A phenylalanine on a loop of the target, a glyoxalase-like domain protein from Planctomycetota, marks the site where this 83-residue helical minibinder sits. Structures and outcomes here are all computed, not measured: a change in binding reflects how a predictive model judges each variant's interface.

Target sequence: MAWQFVGERDITTPRLNLLVIRSEFPVQTVGFYELLGLNFQEEKHGKGPVHWAAEVDSLVIEVYPAQSFEEVDGTTRIGFEVDDVKSVLALLKDQCDVVSNRKQTQWGLRAVVKDPDGRSVELVHEPES

Starting binder: MSAELARAVVELLRSMPGPRDMGEVLRELVRRGSPLAERLLREYEEAAATGDERAVKRAAWRAFYELRDEVRRYYEEERRRRQ

Predicted starting complex, target first:
């Protein structure tokens, strides 16, 4: 039996508003993203663990402690559009685990770095056309 | 590297409030017999002696990544042995 919509789709595209990452080293991971320019606040909701939250435009990014390193979502890639990739890489130099492949592309300058958990973070400057 | 030392590294790194606490972490790991921590502590103390906060922060981050990598290599080897 095939899965299919019965009627016309009459909804707008949802907006991504929350991203939660699990970190083996949450304090250092928060510190890494603060070097990128995010502003985290420490939070605790009820009986849940202490975690950190930052708002980027309308998206909330939260860093939660992982219960074990198996809970780390280290294969997820997170991308940020930044004003100046070189300036951001300079701030990260010698202060983070950086694997930089600066590359000029037809979509702009792009680099990939690793956060403290080893998660890939893509930095891109896409000029207006 | 032993299982006890690997657990200590992870526990100490998770509990440190910030980069300026790295000296205490490294001194504790030296007391526990970490040769890597001995080198990292020397480098950290050299940075602190300059009075340059950026140098201290840089040394603290370098120490974090080196300790993390040593622990990850240990657990990767343990995983292979169980296969």
């Amino acid at each position: 039996m095939a899965w299919q919509f019965v009627g016309e789709r009459d909804i707008t595209t949802p907006r991504l508003n929350l991203l939660v990452i699990r970190s083996e080293f949450p304090v250092q991971t928060v510190g890494f993203y603060e070097l990128l320019g995010l502003n985290f606040q420490e939070e605790k909701h009820g009986k849940g663990p202490v975690h950190w939250a930052a708002e980027v435009d309308s998206l909330v990014i939260e860093v939660y402690p992982a219960q074990s390193f198996e809970e780390v979502d280290g294969t997820t890639r997170i991308g940020f559009e930044v004003d100046d990739v070189k300036s951001v890489l300079a701030l990260l130099k010698d202060q983070c685990d950086v694997v930089s492949n600066r590359k000029q592309t037809q979509w702009g300058l792009r680099a990939v770095v690793k956060d403290p958990d080893g998660r890939s973070v893509e930095l891109v400057h896409e000029p207006e056309s | 590297m032993s299982a006890e030392l690997a657990r200590a590294v992870v526990e100490l790194l998770r509990s440190m409030p910030g980069p300026r606490d790295m000296g205490e972490v490294l001194r504790e790991l030296v007391r526990r017999g970490s040769p890597l921590a001995e080198r990292l502590l020397r480098e950290y103390e050299e940075a602190a002696a300059t009075g340059d906060e950026r140098a201290v922060k840089r040394a603290a981050w370098r120490a974090f990544y080196e300790l993390r990598d040593e622990v990850r290599r240990y657990y990767e080897e343990e995983r292979r042995r169980r296969q």

That phenylalanine is target F25, which meets binder L13 from helix 1 and F64 and R68 from helix 4. Binder W61 and Y65, also on helix 4, lie against the stretch around target Q95 and P116. Each mutant is compared with the reference, the best design so far, which is initially the starting binder.

The first mutant, K57->E with R68->L, gives a large predicted loss and cannot be placed confidently on the target. In the reference, binder K57 only grazes target Q95, while R68 lies against target F25 and hydrogen-bonds to the backbone of P116. Leucine cannot make that bond, which may matter more than the charge reversal at 57.

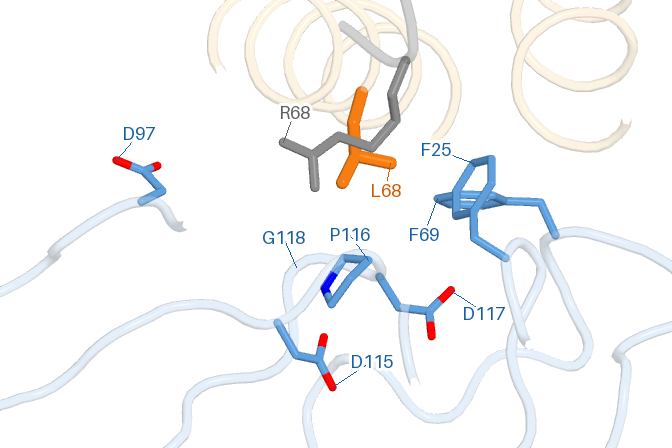
R68->L near target F25, D97 and P116, with the old side chain gray, the new one orange and target residues blue. In every panel, a dashed line is a polar contact in that particular model; only those that persist from model to model count as bonds in the text.

R14->K with F64->V is predicted to bind far more weakly, with no reliable pose. Binder R14 hydrogen-bonds to the backbone of target E24 and A66, a bridge suited to arginine's forked tip. Lysine keeps the charge but not the shape, and valine is probably too short to cover target F25, Q28 and P116 as binder F64 does.

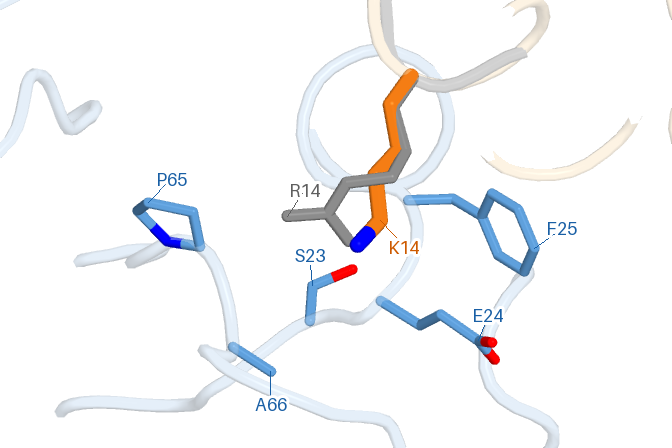
R14->K beside target E24 and A66, with the mutant laid onto the earlier design's pose.

F64->Q with R72->I ranks far worse, and its placement is uncertain. Glutamine puts a polar amide where a ring lies between target F25 and P116. Isoleucine can make neither binder R72's salt bridge to target E24 nor its hydrogen bond to the D117 backbone. Either change could be responsible.

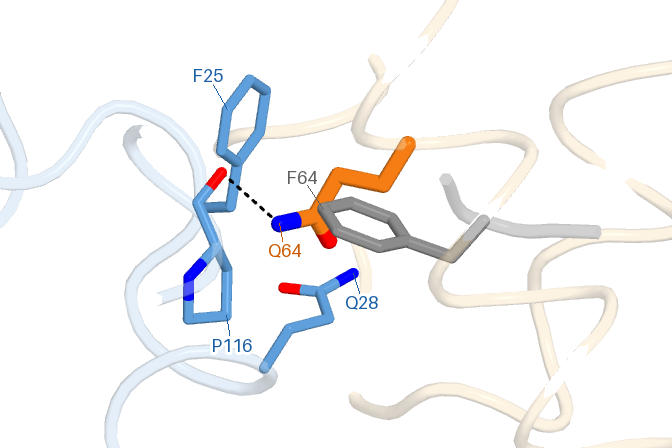
F64->Q with target F25, Q28 and P116.

For W61->H with Y65->W, predicted affinity is much lower and no dependable complex emerges. Binder W61 spreads over target Q28, G31, F32, Q95 and P116, an area histidine is unlikely to fill. Tryptophan at 65 meanwhile adds bulk where the tyrosine rests on target C96, D97 and P116.

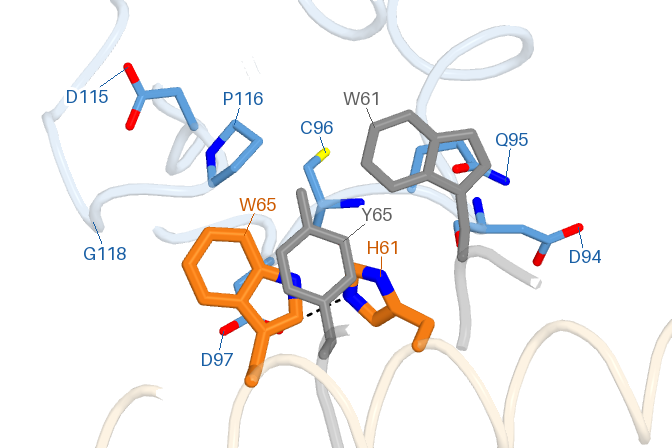
W61->H and Y65->W near target Q95, C96, D97 and P116.

R68->H with R72->I is predicted to be very harmful, again leaving the pose unresolved. These arginines, a helical turn apart, hydrogen-bond to the backbone of target P116 and D117 respectively. Shorter side chains presumably cannot reach that loop, and the pair also gives up positive charge beside an acidic surface.

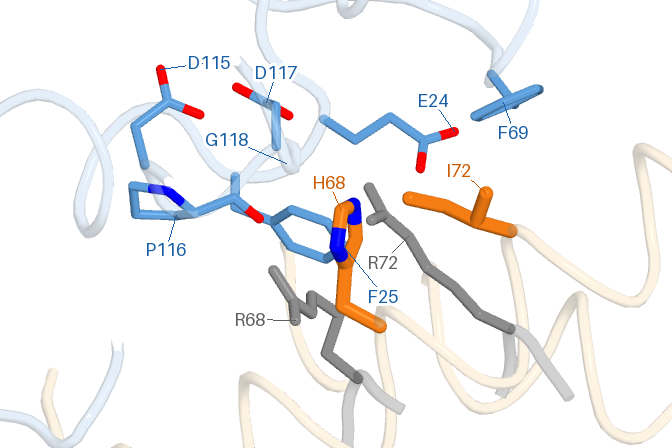
R68->H and R72->I near target E24, F25, P116 and D117.

G18->S with Y75->R brings a predicted gain and becomes the reference. Binder Y75, on helix 4, has no lasting contact, whereas R75 forms a salt bridge with target E24 and leans on target F69. Binder R72 loses its own bridge to E24, and binder D69 comes close to the like-charged target D97. Loop position 18 makes no steady contact before or after, so the arginine is the likelier cause.

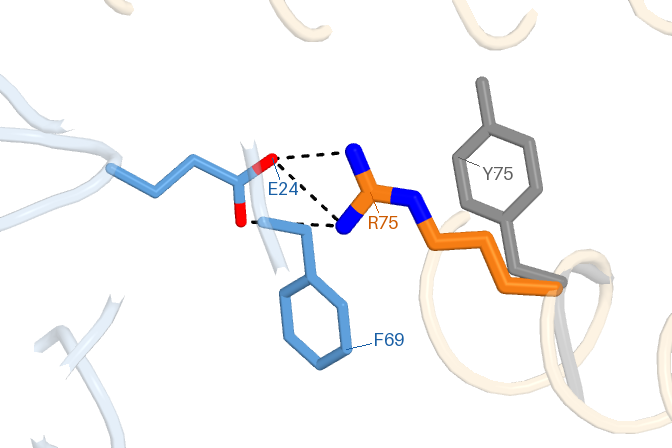
Y75->R with target E24 and F69.

R58->Q with F64->H ranks far worse, without a trustworthy pose. Binder R58 rests on target D94 and Q95, and glutamine is shorter and uncharged. Histidine keeps a ring at 64, but a smaller, more polar one, probably a poor match for target F25 and P116.

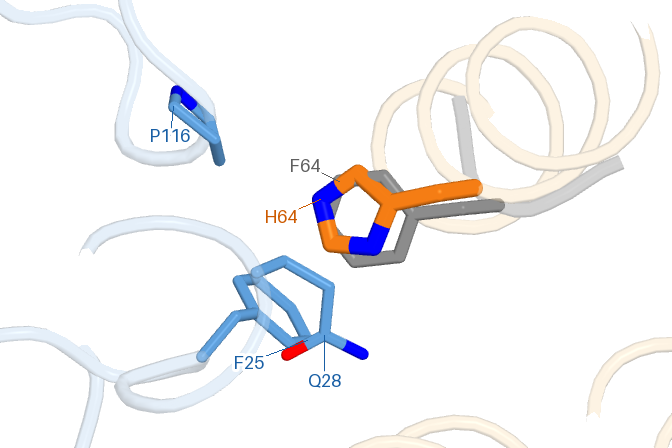
F64->H with target F25, Q28 and P116.

P17->G with K57->V is predicted to bind more tightly, and both mutations are carried forward. Binder position 17, in a loop, only brushes target V27 before and after, as position 57 does target Q95. The visible change is at binder Y65, which now lies against Q95 and hydrogen-bonds to its backbone. A more flexible loop or a smaller side chain at 57 may let the binder settle differently.

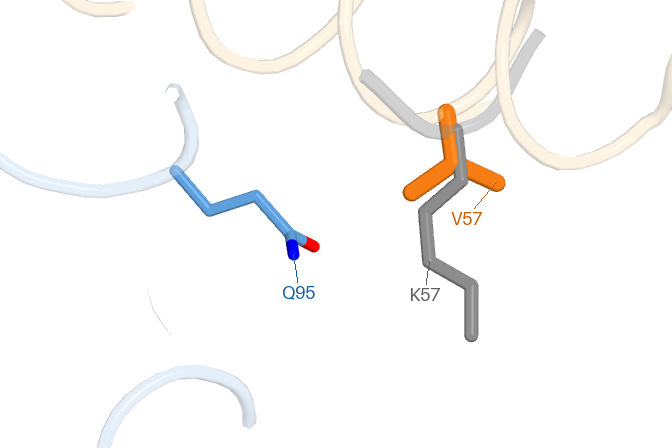
K57->V beside target Q95.

M16->Y with R54->E ranks better and is the new reference. Binder M16, in the same loop, skims target V27 and Q28, but Y16 has no persistent contact, nor does position 54 on helix 4 in either form. Elsewhere binder V10 comes to rest on target F25, and binder R58 stops packing against target Q95. The mutated residues' own contacts do not explain the result.

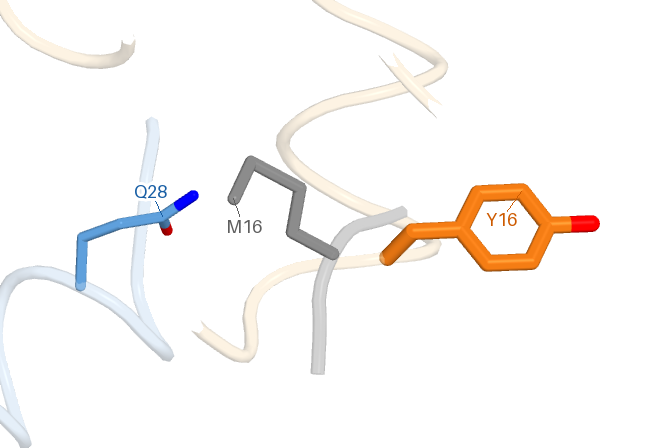
M16->Y near target Q28.

P19->R with W61->A produces a large predicted loss. Binder position 19, on helix 2, stays clear of the target. In this reference W61 covers target Q28, G31, F32, L35, Q95 and P116 and hydrogen-bonds to Q95, while alanine touches only Q95. Emptying this largely nonpolar patch is the likely cause, and new contacts from binder R14, Y16 and Y65 do not compensate.

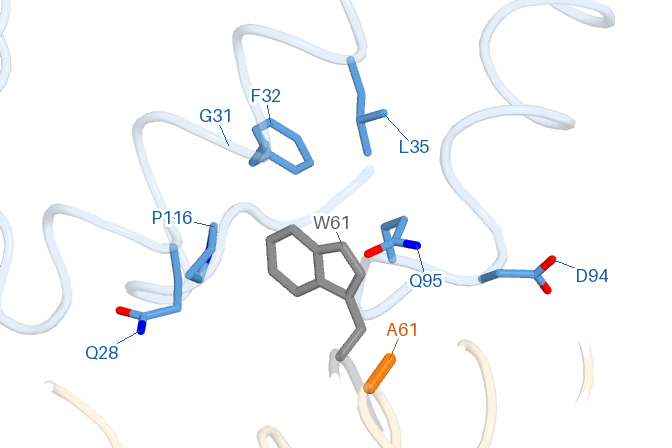
W61->A with target Q28, G31, F32, L35, Q95 and P116.

G17->P with R75->Y, which restores the starting residues at both positions, is predicted to bind much more weakly. The proline packs against target V27 and the tyrosine keeps contact with target F69, but the salt bridge to target E24 is gone. Binder R68 also loses a salt bridge to target D97, and W61 slips off target L35. This suggests that packing on F69 cannot stand in for the charge.

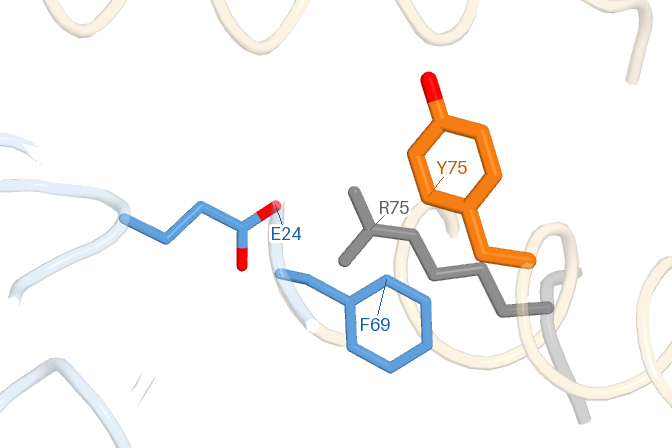
R75->Y with target E24 and F69.

With R14->H and R75->V, predicted affinity falls sharply. Binder H14 leans on target P26 instead of bonding to the backbone of E24 and A66, and V75 makes no steady contact. Target E24 thus loses polar partners from both helices, a plausible reason for the drop.

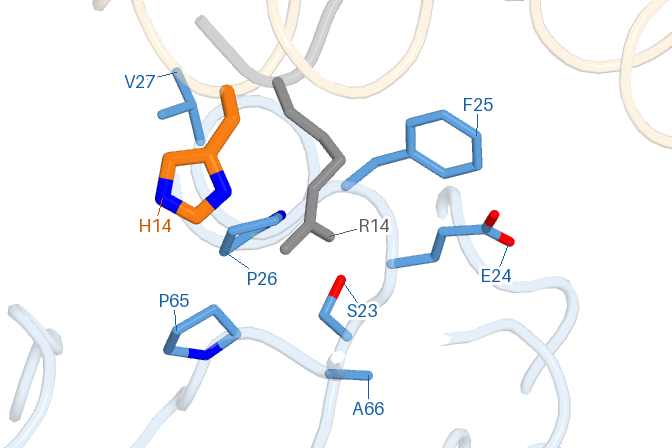
R14->H near target E24, F25, P26 and A66.

W61->D with R72->Y ranks far worse. Binder D61 hydrogen-bonds to the backbone of target Q95, but leaves the nonpolar patch uncovered and sits against the like-charged target D94. Binder Y72 trades the bond to the target D117 backbone for contact with F69. A hydrogen bond from position 61 appears to be little use without the broad ring.

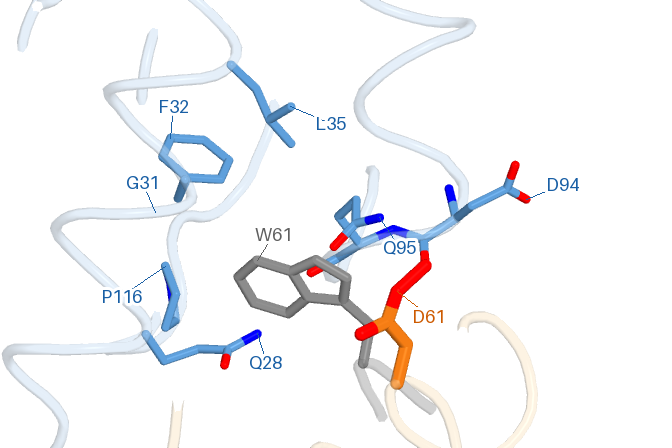
W61->D with target F32, L35, D94, Q95 and P116.

V10->I with F64->H is a large predicted loss, and the binder finds no convincing position. Binder V10, on helix 1, lies against target E24 and F25, where a slightly larger isoleucine might crowd. Histidine at 64 has now accompanied an unresolved pose with different partner mutations, which makes it the stronger suspect.

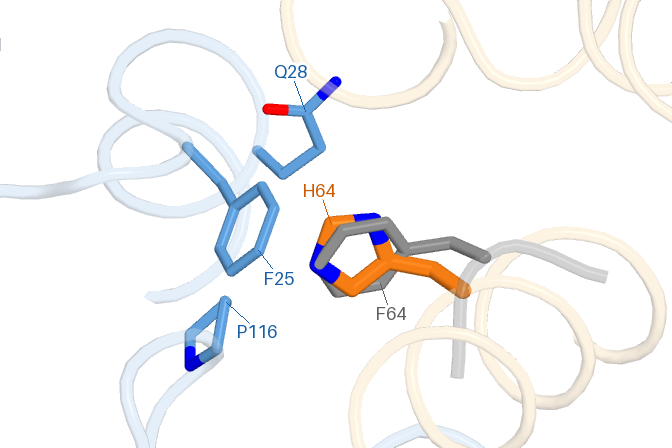
F64->H among target F25, Q28 and P116.

R14->Y with Y65->F is predicted to be strongly harmful. Binder Y14 settles on target P26 and P65 and gives up the arginine's backbone bonds. Binder F65 still packs against target Q95 and C96 but, lacking the hydroxyl, no longer bonds to the Q95 backbone. Both positions keep packing and lose polar anchors, so the blame cannot be divided.

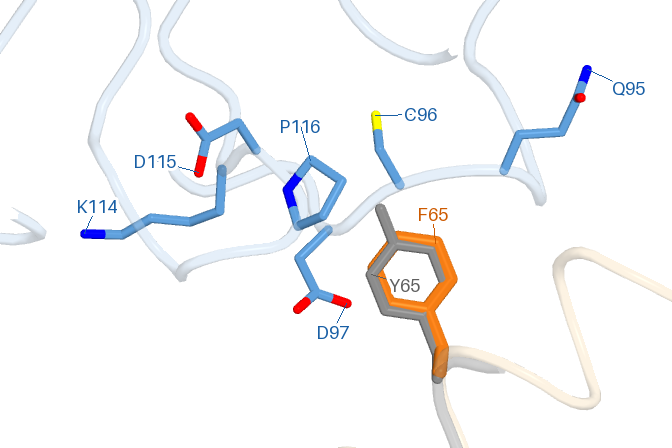
Y65->F near target Q95, C96, D97 and P116.

R14->Y with S18->V ranks far worse and yields no credible pose. Binder S18 has only a glancing contact with target V27, though a branched valine could distort its loop. Removing the arginine that bridges the backbone of target E24 and A66 is the simpler explanation, and it fits the lysine and histidine mutants too.

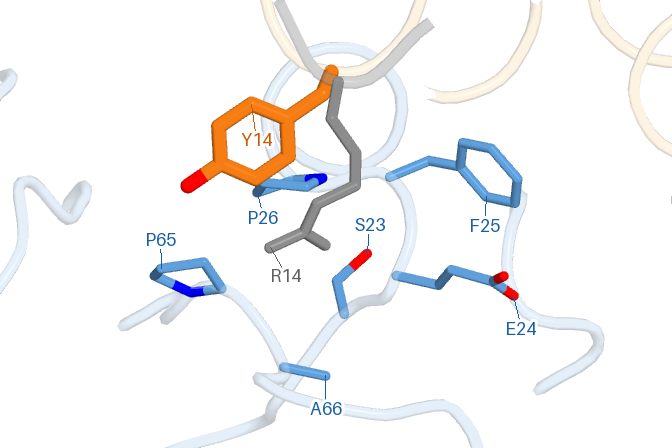
R14->Y near target E24, P26, P65 and A66.

Predicted affinity is far lower for L13->V with R75->F. Binder V13 keeps the leucine's packing on target F25 and its backbone hydrogen bond to Q28. Binder F75 stays on target F69 but cannot pair with E24, and a new salt bridge from binder R79 to target E70 does not rescue the design. The lost charge pair is a likely cause, though the shorter valine may contribute.

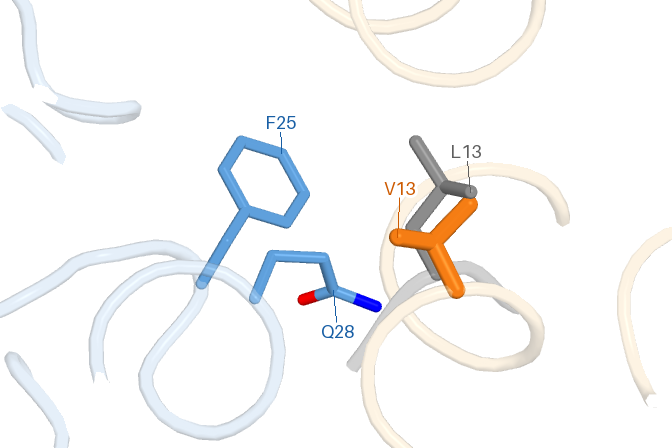
L13->V with target F25 and Q28.

Y65->F with R75->Y is predicted to bind far more weakly. Binder F65 again keeps its packing but loses the bond to the target Q95 backbone, and Y75 holds neither target E24 nor F69. Binder V10 also leaves target F25, as in many of the weaker mutants, hinting at a shift of the whole binder.

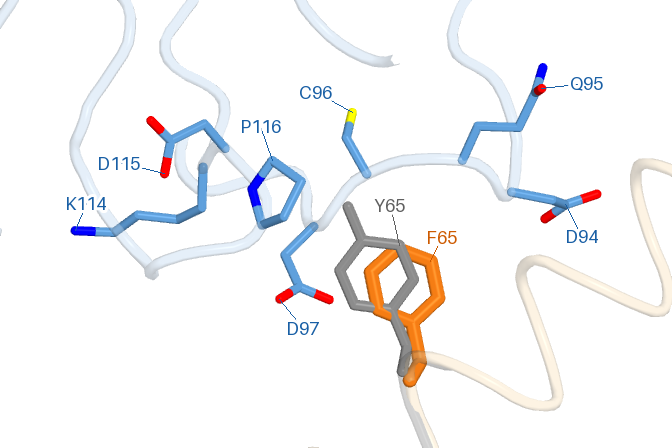
Y65->F beside target D94, Q95, C96 and P116.

W61->R with Y65->W gives a large predicted loss. Binder W65 retains the bond to the target Q95 backbone and the packing on Q95 and C96, and adds P116. Binder R61, however, touches only Q95, and binder R14, R58 and R72 lose bonds to the backbone of target A66, K93 and D117 respectively. The vacated tryptophan site is the more probable cause.

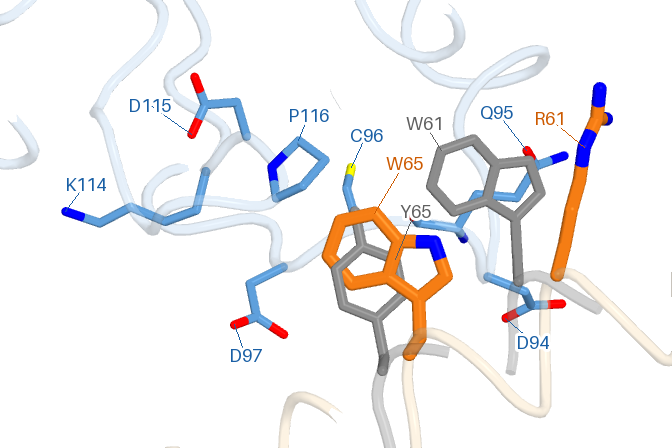
W61->R and Y65->W near target D94, Q95, C96 and P116.

The best design overall is the reference reached with M16->Y and R54->E, which also carries P17->G, G18->S, K57->V and Y75->R. It ranks far better than the starting binder, and its predicted interface is confident.

Final binder: MSAELARAVVELLRSYGSPRDMGEVLRELVRRGSPLAERLLREYEEAAATGDEEAVVRAAWRAFYELRDEVRRYREEERRRRQ

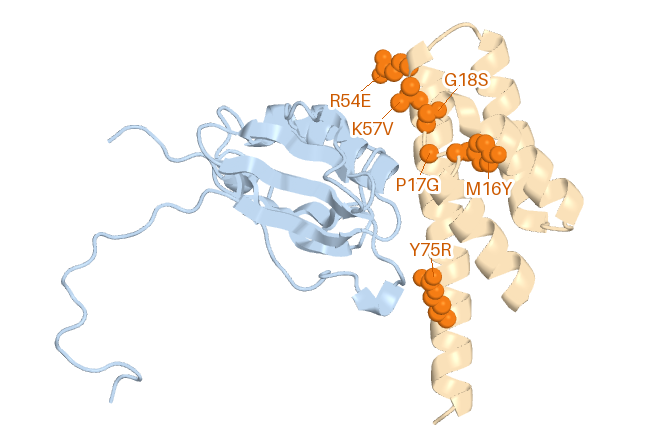
The whole final complex, target pale blue and binder pale orange, with side chains that differ from the start as orange spheres.

The predictions favor a nonpolar center ringed by polar anchors, though mutations always come in pairs, so each position's role is an inference. At the center, binder 61 wants tryptophan across target Q28, G31, F32, L35, Q95 and P116, and binder 64 wants phenylalanine between target F25 and P116. Binder V10 and L13 complete the packing around F25. Binder 65 suits an aromatic side chain that can also donate a hydrogen bond to the target Q95 backbone, as tyrosine does.

At the rim, the predictions favor arginine, with its reach, charge and ability to bond to backbone. Binder R14 holds target E24 and A66, R58 holds K93, R68 holds P116 and D97, R72 holds D117, and R75 pairs with E24 while resting on F69. The predicted gains come from pairs of peripheral mutations, at binder 16 to 18, 54, 57 and 75, that leave the central residues in place. The changes to avoid are smaller or more polar side chains at 61 and 64, and trading the rim arginines for shorter or uncharged residues, even ones that still pack against the target.